A tryptophan on one of the target's loops is the most distinctive residue of this site. Around it lie a loop tyrosine, several aspartates and a helix carrying glutamate and arginine. The target is a bacterial FCP1 homology domain-containing protein, and the binder is a nanobody of 117 residues. All structures and binding changes described here came from computational prediction, and none was observed experimentally.

Target sequence: MNIFFDVDDTLITWDVKLRPDVVDVFKKLREDGHTIYLWSGYGPRWEVVRRFDLHEHIVDCFWKPLYDHHERLPELKVPFVPDFVIDDHVEIVNAFGGIHIVPASDNFQDDKEMWRVYEAIVAHAANLDASTAASDG

Starting nanobody: QVQLQESGGGLVQPGGSLRLSCAASGSISNIIKTGWYRQAPGKQRELVAAIDIFGRTKYADSVKGRFTISRDNAKNTVYLQMNSLKPEDTAVYYCTALARGESDPYWGQGTQVTVSS

The predicted pose of the binder on its target:
């Protein structure tokens, strides 16, 4: 799947600290055969990719459509509709399909959200495979 | 580069109010988020309030309902209205801003807020 992560309050805190388990979850998603993209209402966040050494995991970074979501993808040069999105804003998840994530906070010791997101992606991928097999192709 | 200048700190009695100001100057057209952190003696720095270019706000649970962040774009200034102040609000308050394309926030020098009888 082509998986899109929001950046601010999804992967990083307000003061630009990396949320727990991001690198480990990205590694597992790649091992599972997924492609990972970032997008943000603030524009392509390549500076975050550089700061946290994420270039091995991230295929591309885009502007996120904050309104007219599907219609604006070509204008923002997003080459396809995301298969699954992770965002702290419910309206983005509702527009593209995916999972809502609790916004990043300073309390890292109890933050297991990245692994909960990983489990949701695994479950979604398994349901797609089951549906494809049941539909007889 | 971006320069941040805080003002409005001081000594106030419990239950009192203060308004902090953060004036931004320099290469300010690329600022995407502005906020306030505070650090009390012997404690870690913590986010108090923030506002982004879309007007979206965020507050620490300990200040919700008492503090209000706002922005005056004409003056390139962000305000923190602090009401119903408590002794536990005593800290150095830092203005911070993040610019598009930069990986580290800018920080002001800080302004002392002291809430004491």
């Amino acid at each position: 799947m082509n998986i899109f992560f929001d950046v601010d309050d999804t992967l990083i805190t307000w003061d630009v600290k990396l949320r727990p388990d991001v690198v480990d979850v990205f590694k597992k998603l790649r091992e599972d055969g997924h492609t990972i993209y970032l997008w943000s209402g603030y524009g392509p966040r390549w500076e975050v990719v550089r700061r946290f050494d994420l270039h091995e995991h991230i295929v591309d970074c885009f502007w996120k459509p904050l309104y007219d979501h599907h219609e604006r993808l070509p204008e923002l040069k997003v080459p396809f509709v995301p298969d699954f999105v992770i965002d702290d804003h419910v309206e983005i998840v509702n527009a593209f399909g995916g999972i809502h994530i609790v916004p990043a906070s300073d309390n890292f010791q109890d933050d297991k959200e990245m692994w909960r997101v990983y489990e949701a992606i695994v479950a979604h991928a398994a349901n797609l495979d089951a549906s494809t097999a049941a539909s007889d192709g | 580069q971006v320069q941040l200048q805080e003002s409005g700190g001081g000594l106030v009695q419990p239950g009192g109010s203060l308004r902090l100001s953060c004036a931004a100057s320099g290469s300010i057209s690329n600022i995407i988020k502005t906020g306030w952190y505070r650090q009390a003696p012997g404690k870690q720095r913590e986010l108090v309030a923030a506002i982004d270019i879309f007007g979206r706000t965020k507050y620490a649970d300990s200040v919700k309902g008492r503090f209000t962040i706002s922005r005056d774009n004409a003056k390139n200034t962000v305000y923190l209205q602090m009401n119903s102040l408590k002794p536990e609000d005593t800290a150095v308050y830092y203005c911070t801003a993040l610019a598009r394309g930069e990986s580290d926030p800018y920080w002001g020098q800080g302004t002392q807020v002291t809430v004491s009888s």

Residues are numbered sequentially along each chain, not by an antibody scheme. Every mutation was made in the nanobody, on the current lead, which at first was the starting design.

## Mutant 1: position 54

Phenylalanine 54 in CDR2, which packed against target Gly41, Tyr42 and Leu66, was changed to tyrosine. This variant seemed, in the model, to bind more strongly, and it became the current lead. Tyr54 kept that packing and added a hydrogen bond to the target's Gly41 backbone, the likely source of the gain.

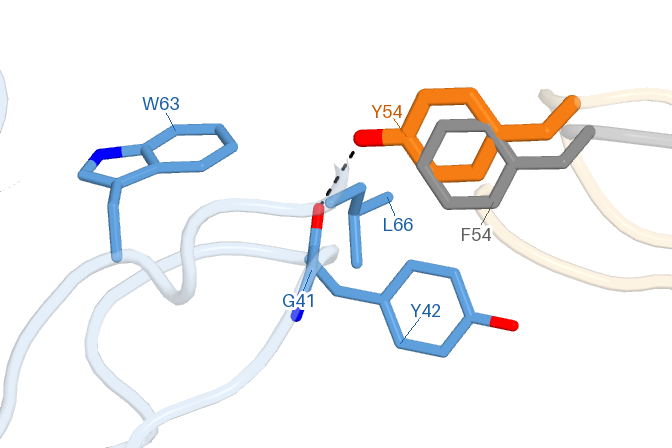
Phenylalanine 54 to tyrosine beside target Gly41, Tyr42, Trp63 and Leu66, with the old side chain gray, the new one orange and target residues blue. The close-ups each come from a single predicted structure, whose polar contacts are dashed; some don't hold up in repeat predictions, and the text doesn't count them.

## Mutant 2: position 101

Glycine 101 in CDR3, which only grazed target Glu47, was changed to phenylalanine. With this mutation, predicted binding weakened. The ring made no more contact than glycine had, so the contacts did not explain the loss.

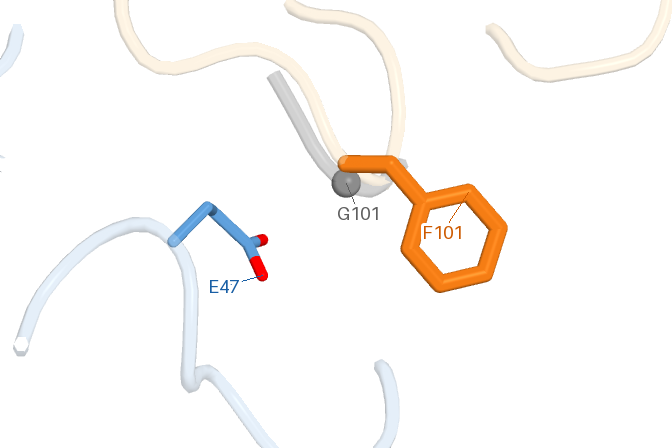
Glycine 101 to phenylalanine, near target Glu47.

## Mutant 3: position 54

Tyrosine 54 to histidine replaced the ring lying against target Gly41, Tyr42 and Leu66. Modelled binding was worse than that of the current lead. His54 kept the backbone hydrogen bond but no longer packed on Gly41, and binder Tyr37 lost a hydrogen bond to target Asp15, although binder Arg56 gained one to target His89. The smaller ring probably filled the space less well.

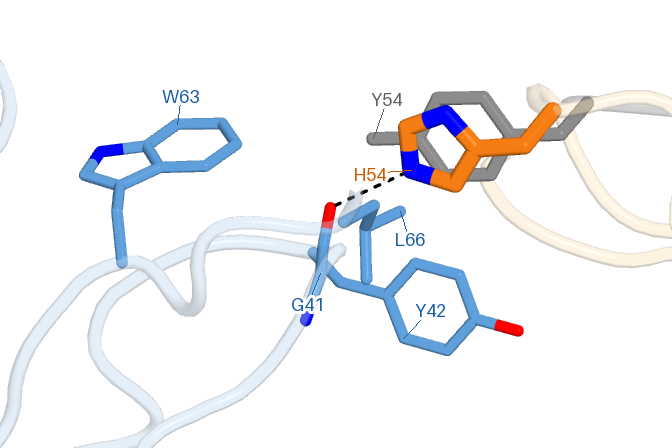
Tyrosine 54 to histidine, with target Gly41, Tyr42, Trp63 and Leu66.

## Mutant 4: position 56

Arginine 56 in CDR2, which in the current lead just brushed target Tyr42, Leu66 and His89, was changed to lysine. Once lysine was in place, computed affinity was lower. Lys56 nevertheless formed salt bridges with target Asp9 and Asp88 and a hydrogen bond to His89, while binder Leu98 lost contact with target Val16. The new pairs may not have repaid the cost of stripping water from their charges.

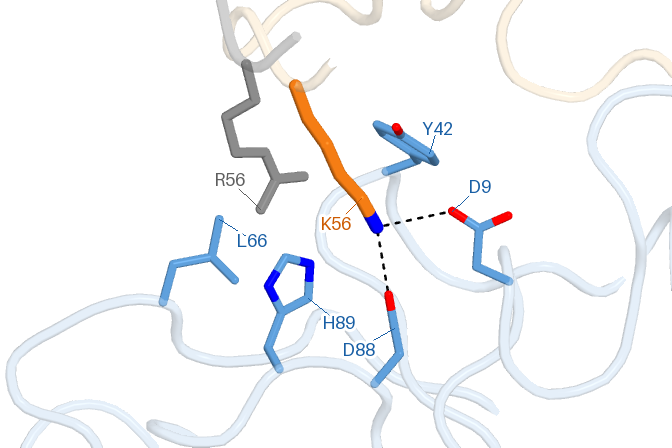
Arginine 56 to lysine, among target Asp9, Tyr42, Leu66, Asp88 and His89.

## Mutant 5: position 101

Glycine 101, at the fringe of target Glu47, was changed to leucine. For this variant, predicted affinity declined. Like phenylalanine, leucine gained no real contact, so the loop may have depended on glycine's backbone freedom.

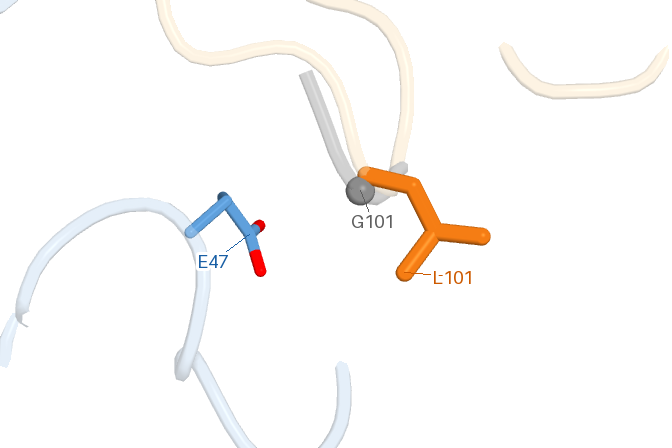
Glycine 101 to leucine, near target Glu47.

## Mutant 6: position 54

Tyrosine 54 to isoleucine removed the ring and hydroxyl that engaged target Gly41, Tyr42 and Leu66. The variant appeared, by prediction, to bind far less strongly. The model could not place it reliably, leaving no contacts to interpret.

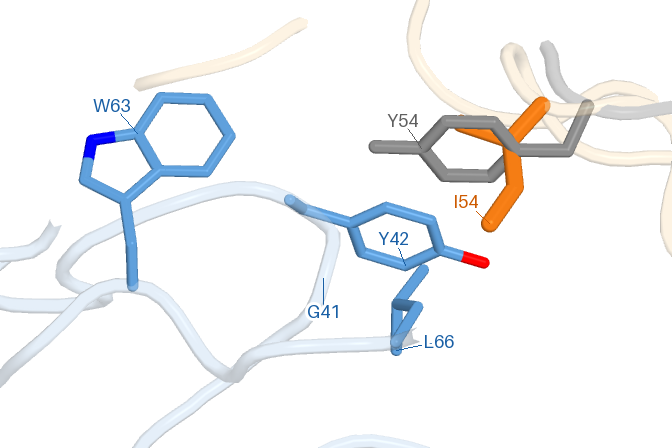
Tyrosine 54 to isoleucine, with target Gly41, Tyr42, Trp63 and Leu66.

## Mutant 7: position 54

Tyrosine 54, hydrogen-bonded to the target's Gly41 backbone, was changed to glutamine. With glutamine, modelled binding weakened sharply. Gln54 only skimmed target Gly41 and Leu66, and binder Ile53 and Leu98 lost their packing on target Tyr42 and Val16, respectively. A flexible polar chain was apparently no substitute for a flat ring.

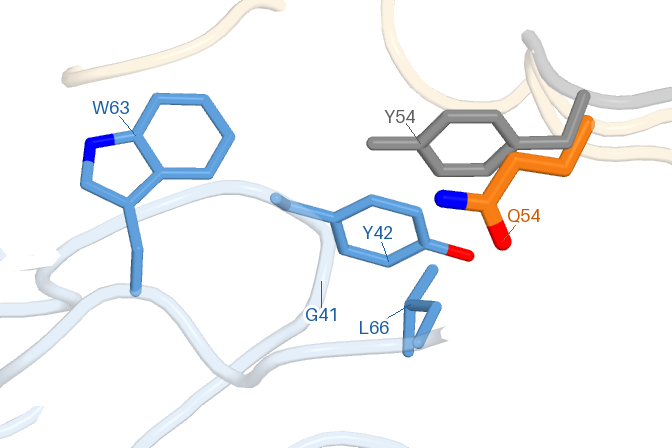
Tyrosine 54 to glutamine, with target Gly41, Tyr42, Trp63 and Leu66.

## Mutant 8: position 56

Arginine 56 to serine shortened a side chain in loose contact with target Tyr42, Leu66 and His89. Predicted binding was on par with that of the current lead, which stayed in place. Ser56 made no lasting contact, suggesting that arginine had contributed little.

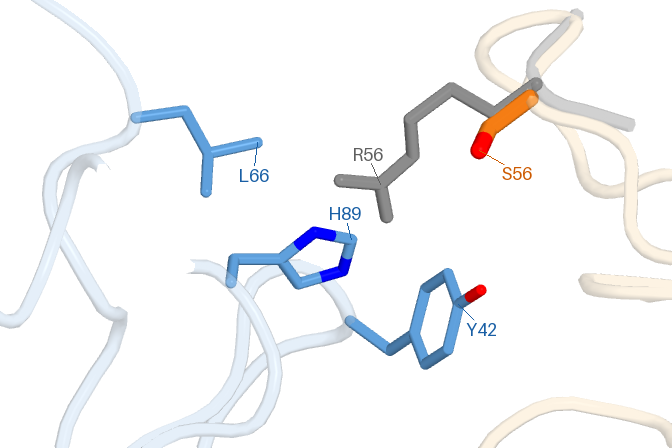
Arginine 56 to serine, near target Tyr42, Leu66 and His89.

## Mutant 9: position 103

Serine 103 in CDR3, which rested against Arg51 of the target's helix, was changed to threonine. Once threonine was present, computed affinity was higher, and this mutant became the current lead. Thr103 packed against target Val16, Glu47, Val48 and Arg51 and hydrogen-bonded to Arg51 through both side chain and backbone. Binder Lys33 also gained a hydrogen bond to the target's Trp14 backbone. The added methyl group probably filled a small hollow while the hydroxyl remained available.

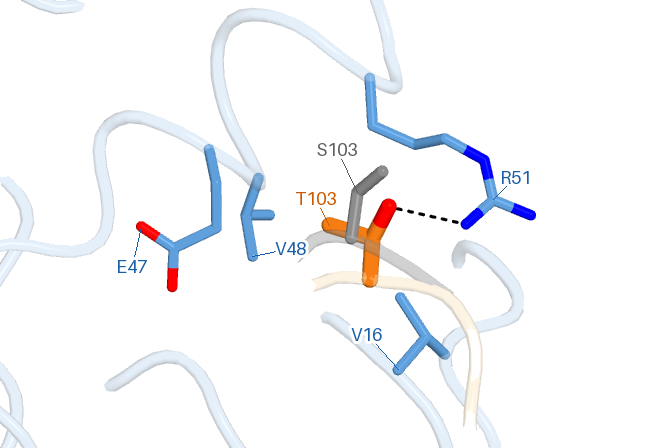
Serine 103 to threonine, with target Val16, Glu47, Val48 and Arg51.

## Mutant 10: position 52

Aspartate 52 in CDR2, which packed against target Tyr42 and hydrogen-bonded to it, was changed to serine. For this variant, predicted affinity fell steeply. Ser52 hardly reached Tyr42, and binder Lys33 lost its hydrogen bond to target Trp14. Serine was probably too short to take over the carboxylate's role.

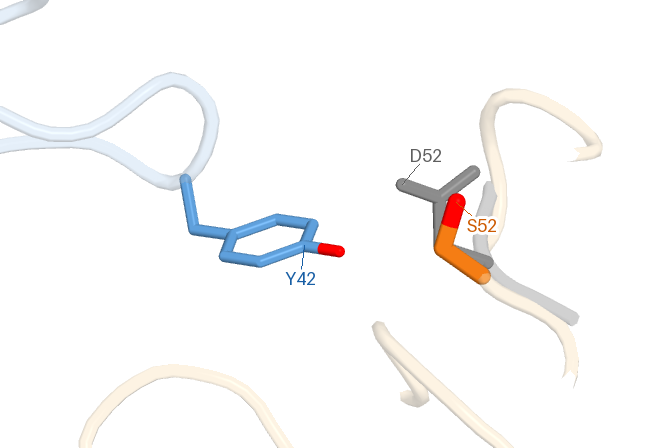
Aspartate 52 to serine, beside target Tyr42.

## Mutant 11: position 54

Tyrosine 54, still lying on target Gly41, Tyr42 and Leu66, was changed to leucine. The variant seemed to bind less strongly in the model. Leu54 kept only a faint contact with Leu66, suggesting that hydrophobicity alone was insufficient here.

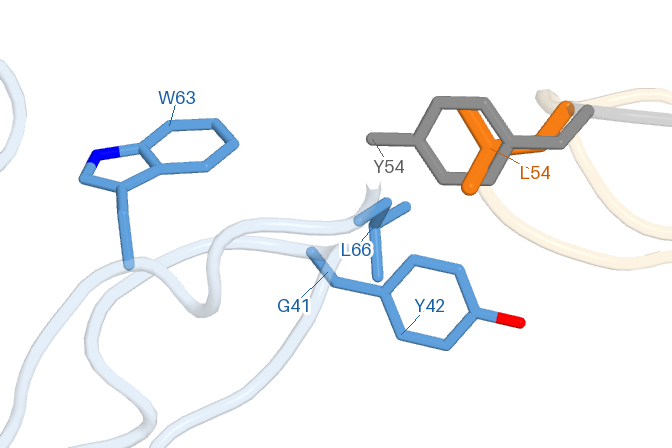
Tyrosine 54 to leucine, with target Gly41, Tyr42, Trp63 and Leu66.

## Mutant 12: position 52

Aspartate 52 to leucine replaced a hydrogen-bond partner of target Tyr42 with a nonpolar side chain of similar size. With leucine, predicted binding weakened greatly. No trustworthy structure of the complex emerged, but this result and the serine one both pointed to a need for the carboxylate.

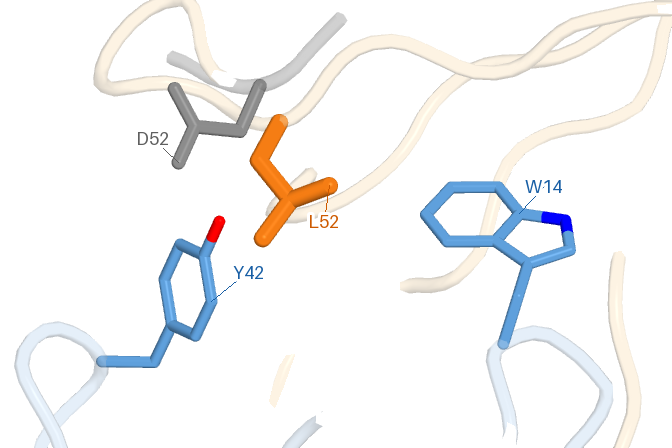
Aspartate 52 to leucine, near target Trp14 and Tyr42.

## Mutant 13: position 105

Proline 105 in CDR3, which sat against target Asp15, was changed to leucine. Modelled binding was better than that of the current lead, and the mutation was carried forward. Leu105 kept the Asp15 contact and also reached target Trp14, probably covering more of its hydrophobic ring.

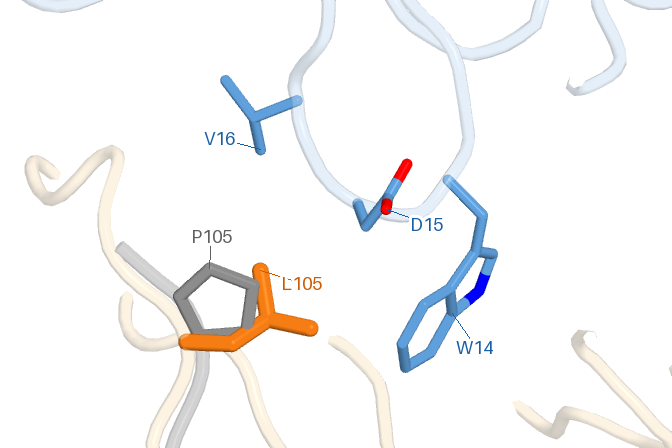
Proline 105 to leucine, with target Trp14, Asp15 and Val16.

## Mutant 14: position 54

Tyrosine 54 to glutamate put a charge where the ring met target Gly41, Tyr42 and Leu66. Once glutamate was in the sequence, expected affinity was lower. Glu54 packed only against Leu66, so the lost ring contacts and hydrogen bond were the likely cause.

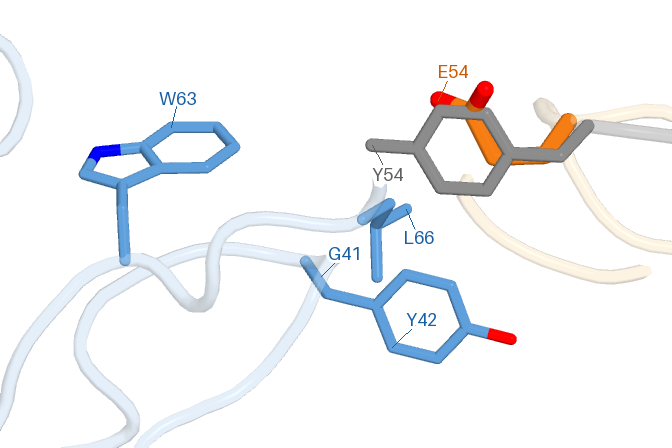
Tyrosine 54 to glutamate, with target Gly41, Tyr42, Trp63 and Leu66.

## Mutant 15: position 35

Glycine 35 in CDR1, in marginal contact with target Trp14, was changed to glutamine. For this variant, computed affinity declined sharply. Gln35 and binder Lys58 now packed against Trp14, but binder Tyr37 and Thr96 no longer did, and Lys33 lost its hydrogen bond to that residue's backbone. Glycine had probably left room that the tryptophan needed.

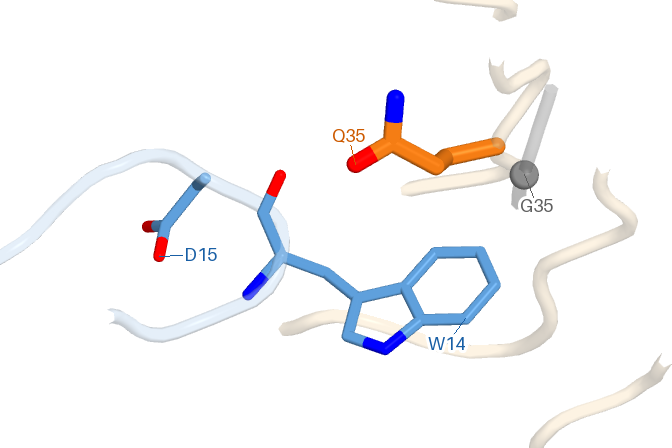
Glycine 35 to glutamine, beside target Trp14 and Asp15.

## Mutant 16: position 56

Arginine 56, still only loosely touching target Tyr42, Leu66 and His89, was changed to threonine. The variant appeared, by prediction, to bind about as strongly as the current lead and was not kept. Like serine, threonine held no stable contact, again suggesting that the arginine was dispensable.

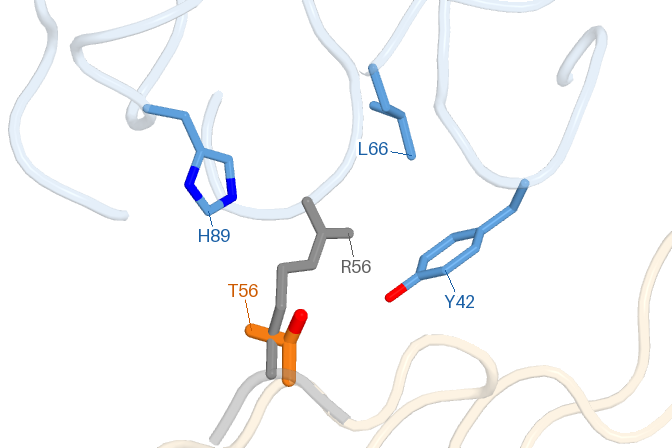
Arginine 56 to threonine, near target Tyr42, Leu66 and His89.

## Mutant 17: position 98

Leucine 98 in CDR3, which packed against target Val16, was changed to phenylalanine. With the aromatic ring, modelled binding weakened greatly. Phe98 touched target Trp14 and Asp15 as well as Val16, but binder Lys33 lost its hydrogen bond to Trp14. The extra bulk may have crowded an already close fit.

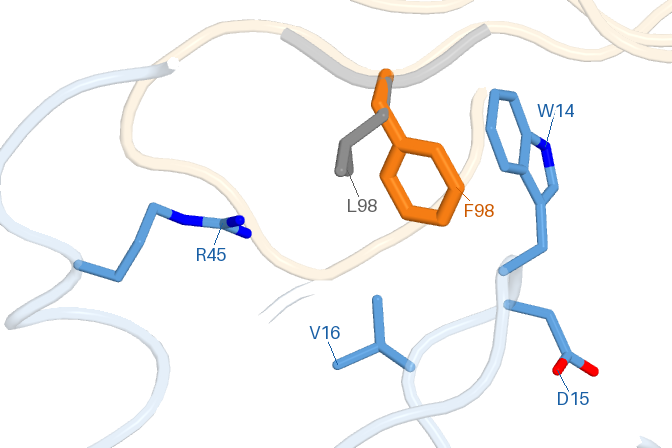
Leucine 98 to phenylalanine, with target Trp14, Asp15, Val16 and Arg45.

## Mutant 18: position 103

Threonine 103, nestled among target Val16, Glu47, Val48 and Arg51, was changed to glutamate. Predicted binding was worse than that of the current lead. Glu103 formed a salt bridge with target Arg50 but lost both valines, and binder Leu98 also came away from Val16. The charge pair apparently did not make up for the lost packing.

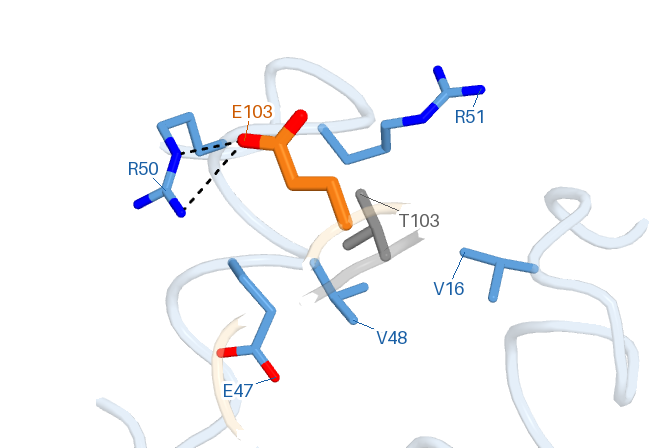
Threonine 103 to glutamate, with target Val16, Glu47, Val48, Arg50 and Arg51.

## The final design

The best design was mutant 13, which combined phenylalanine 54 to tyrosine, serine 103 to threonine and proline 105 to leucine. It was predicted to bind far better than the starting nanobody, and its interface was modelled with confidence.

Final nanobody: QVQLQESGGGLVQPGGSLRLSCAASGSISNIIKTGWYRQAPGKQRELVAAIDIYGRTKYADSVKGRFTISRDNAKNTVYLQMNSLKPEDTAVYYCTALARGETDLYWGQGTQVTVSS

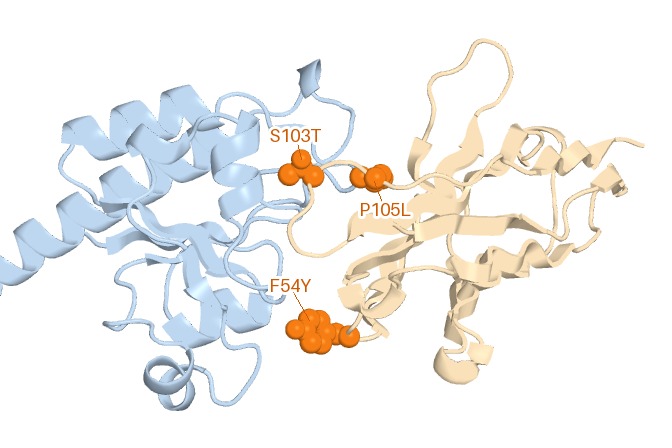
The whole final complex, with the target pale blue, the binder pale orange and side chains that differ from the start as orange spheres.

## What the target wanted

The predictions favored close packing around target Trp14, supplied by binder Lys33, Tyr37, Leu47, Ala50, Thr96 and Leu105, with glycine at 35 leaving room. At target Gly41 and Tyr42, they favored a hydrogen-bonding aspartate at binder position 52 and a hydroxyl-bearing ring at 54, where no alternative tried matched tyrosine. Near target Val16 and the helix, they favored leucine at 98, glycine at 101 and a compact, branched threonine at 103. Binder Lys33 and Lys58 paired with target Asp8 and Asp9, respectively, but neither was varied.

Position 56 tolerated small polar residues without gain. The predictions argued against added bulk at 35, 98 and 101, and against pursuing salt bridges for their own sake: lysine at 56 and glutamate at 103 both formed them, and both lowered computed affinity.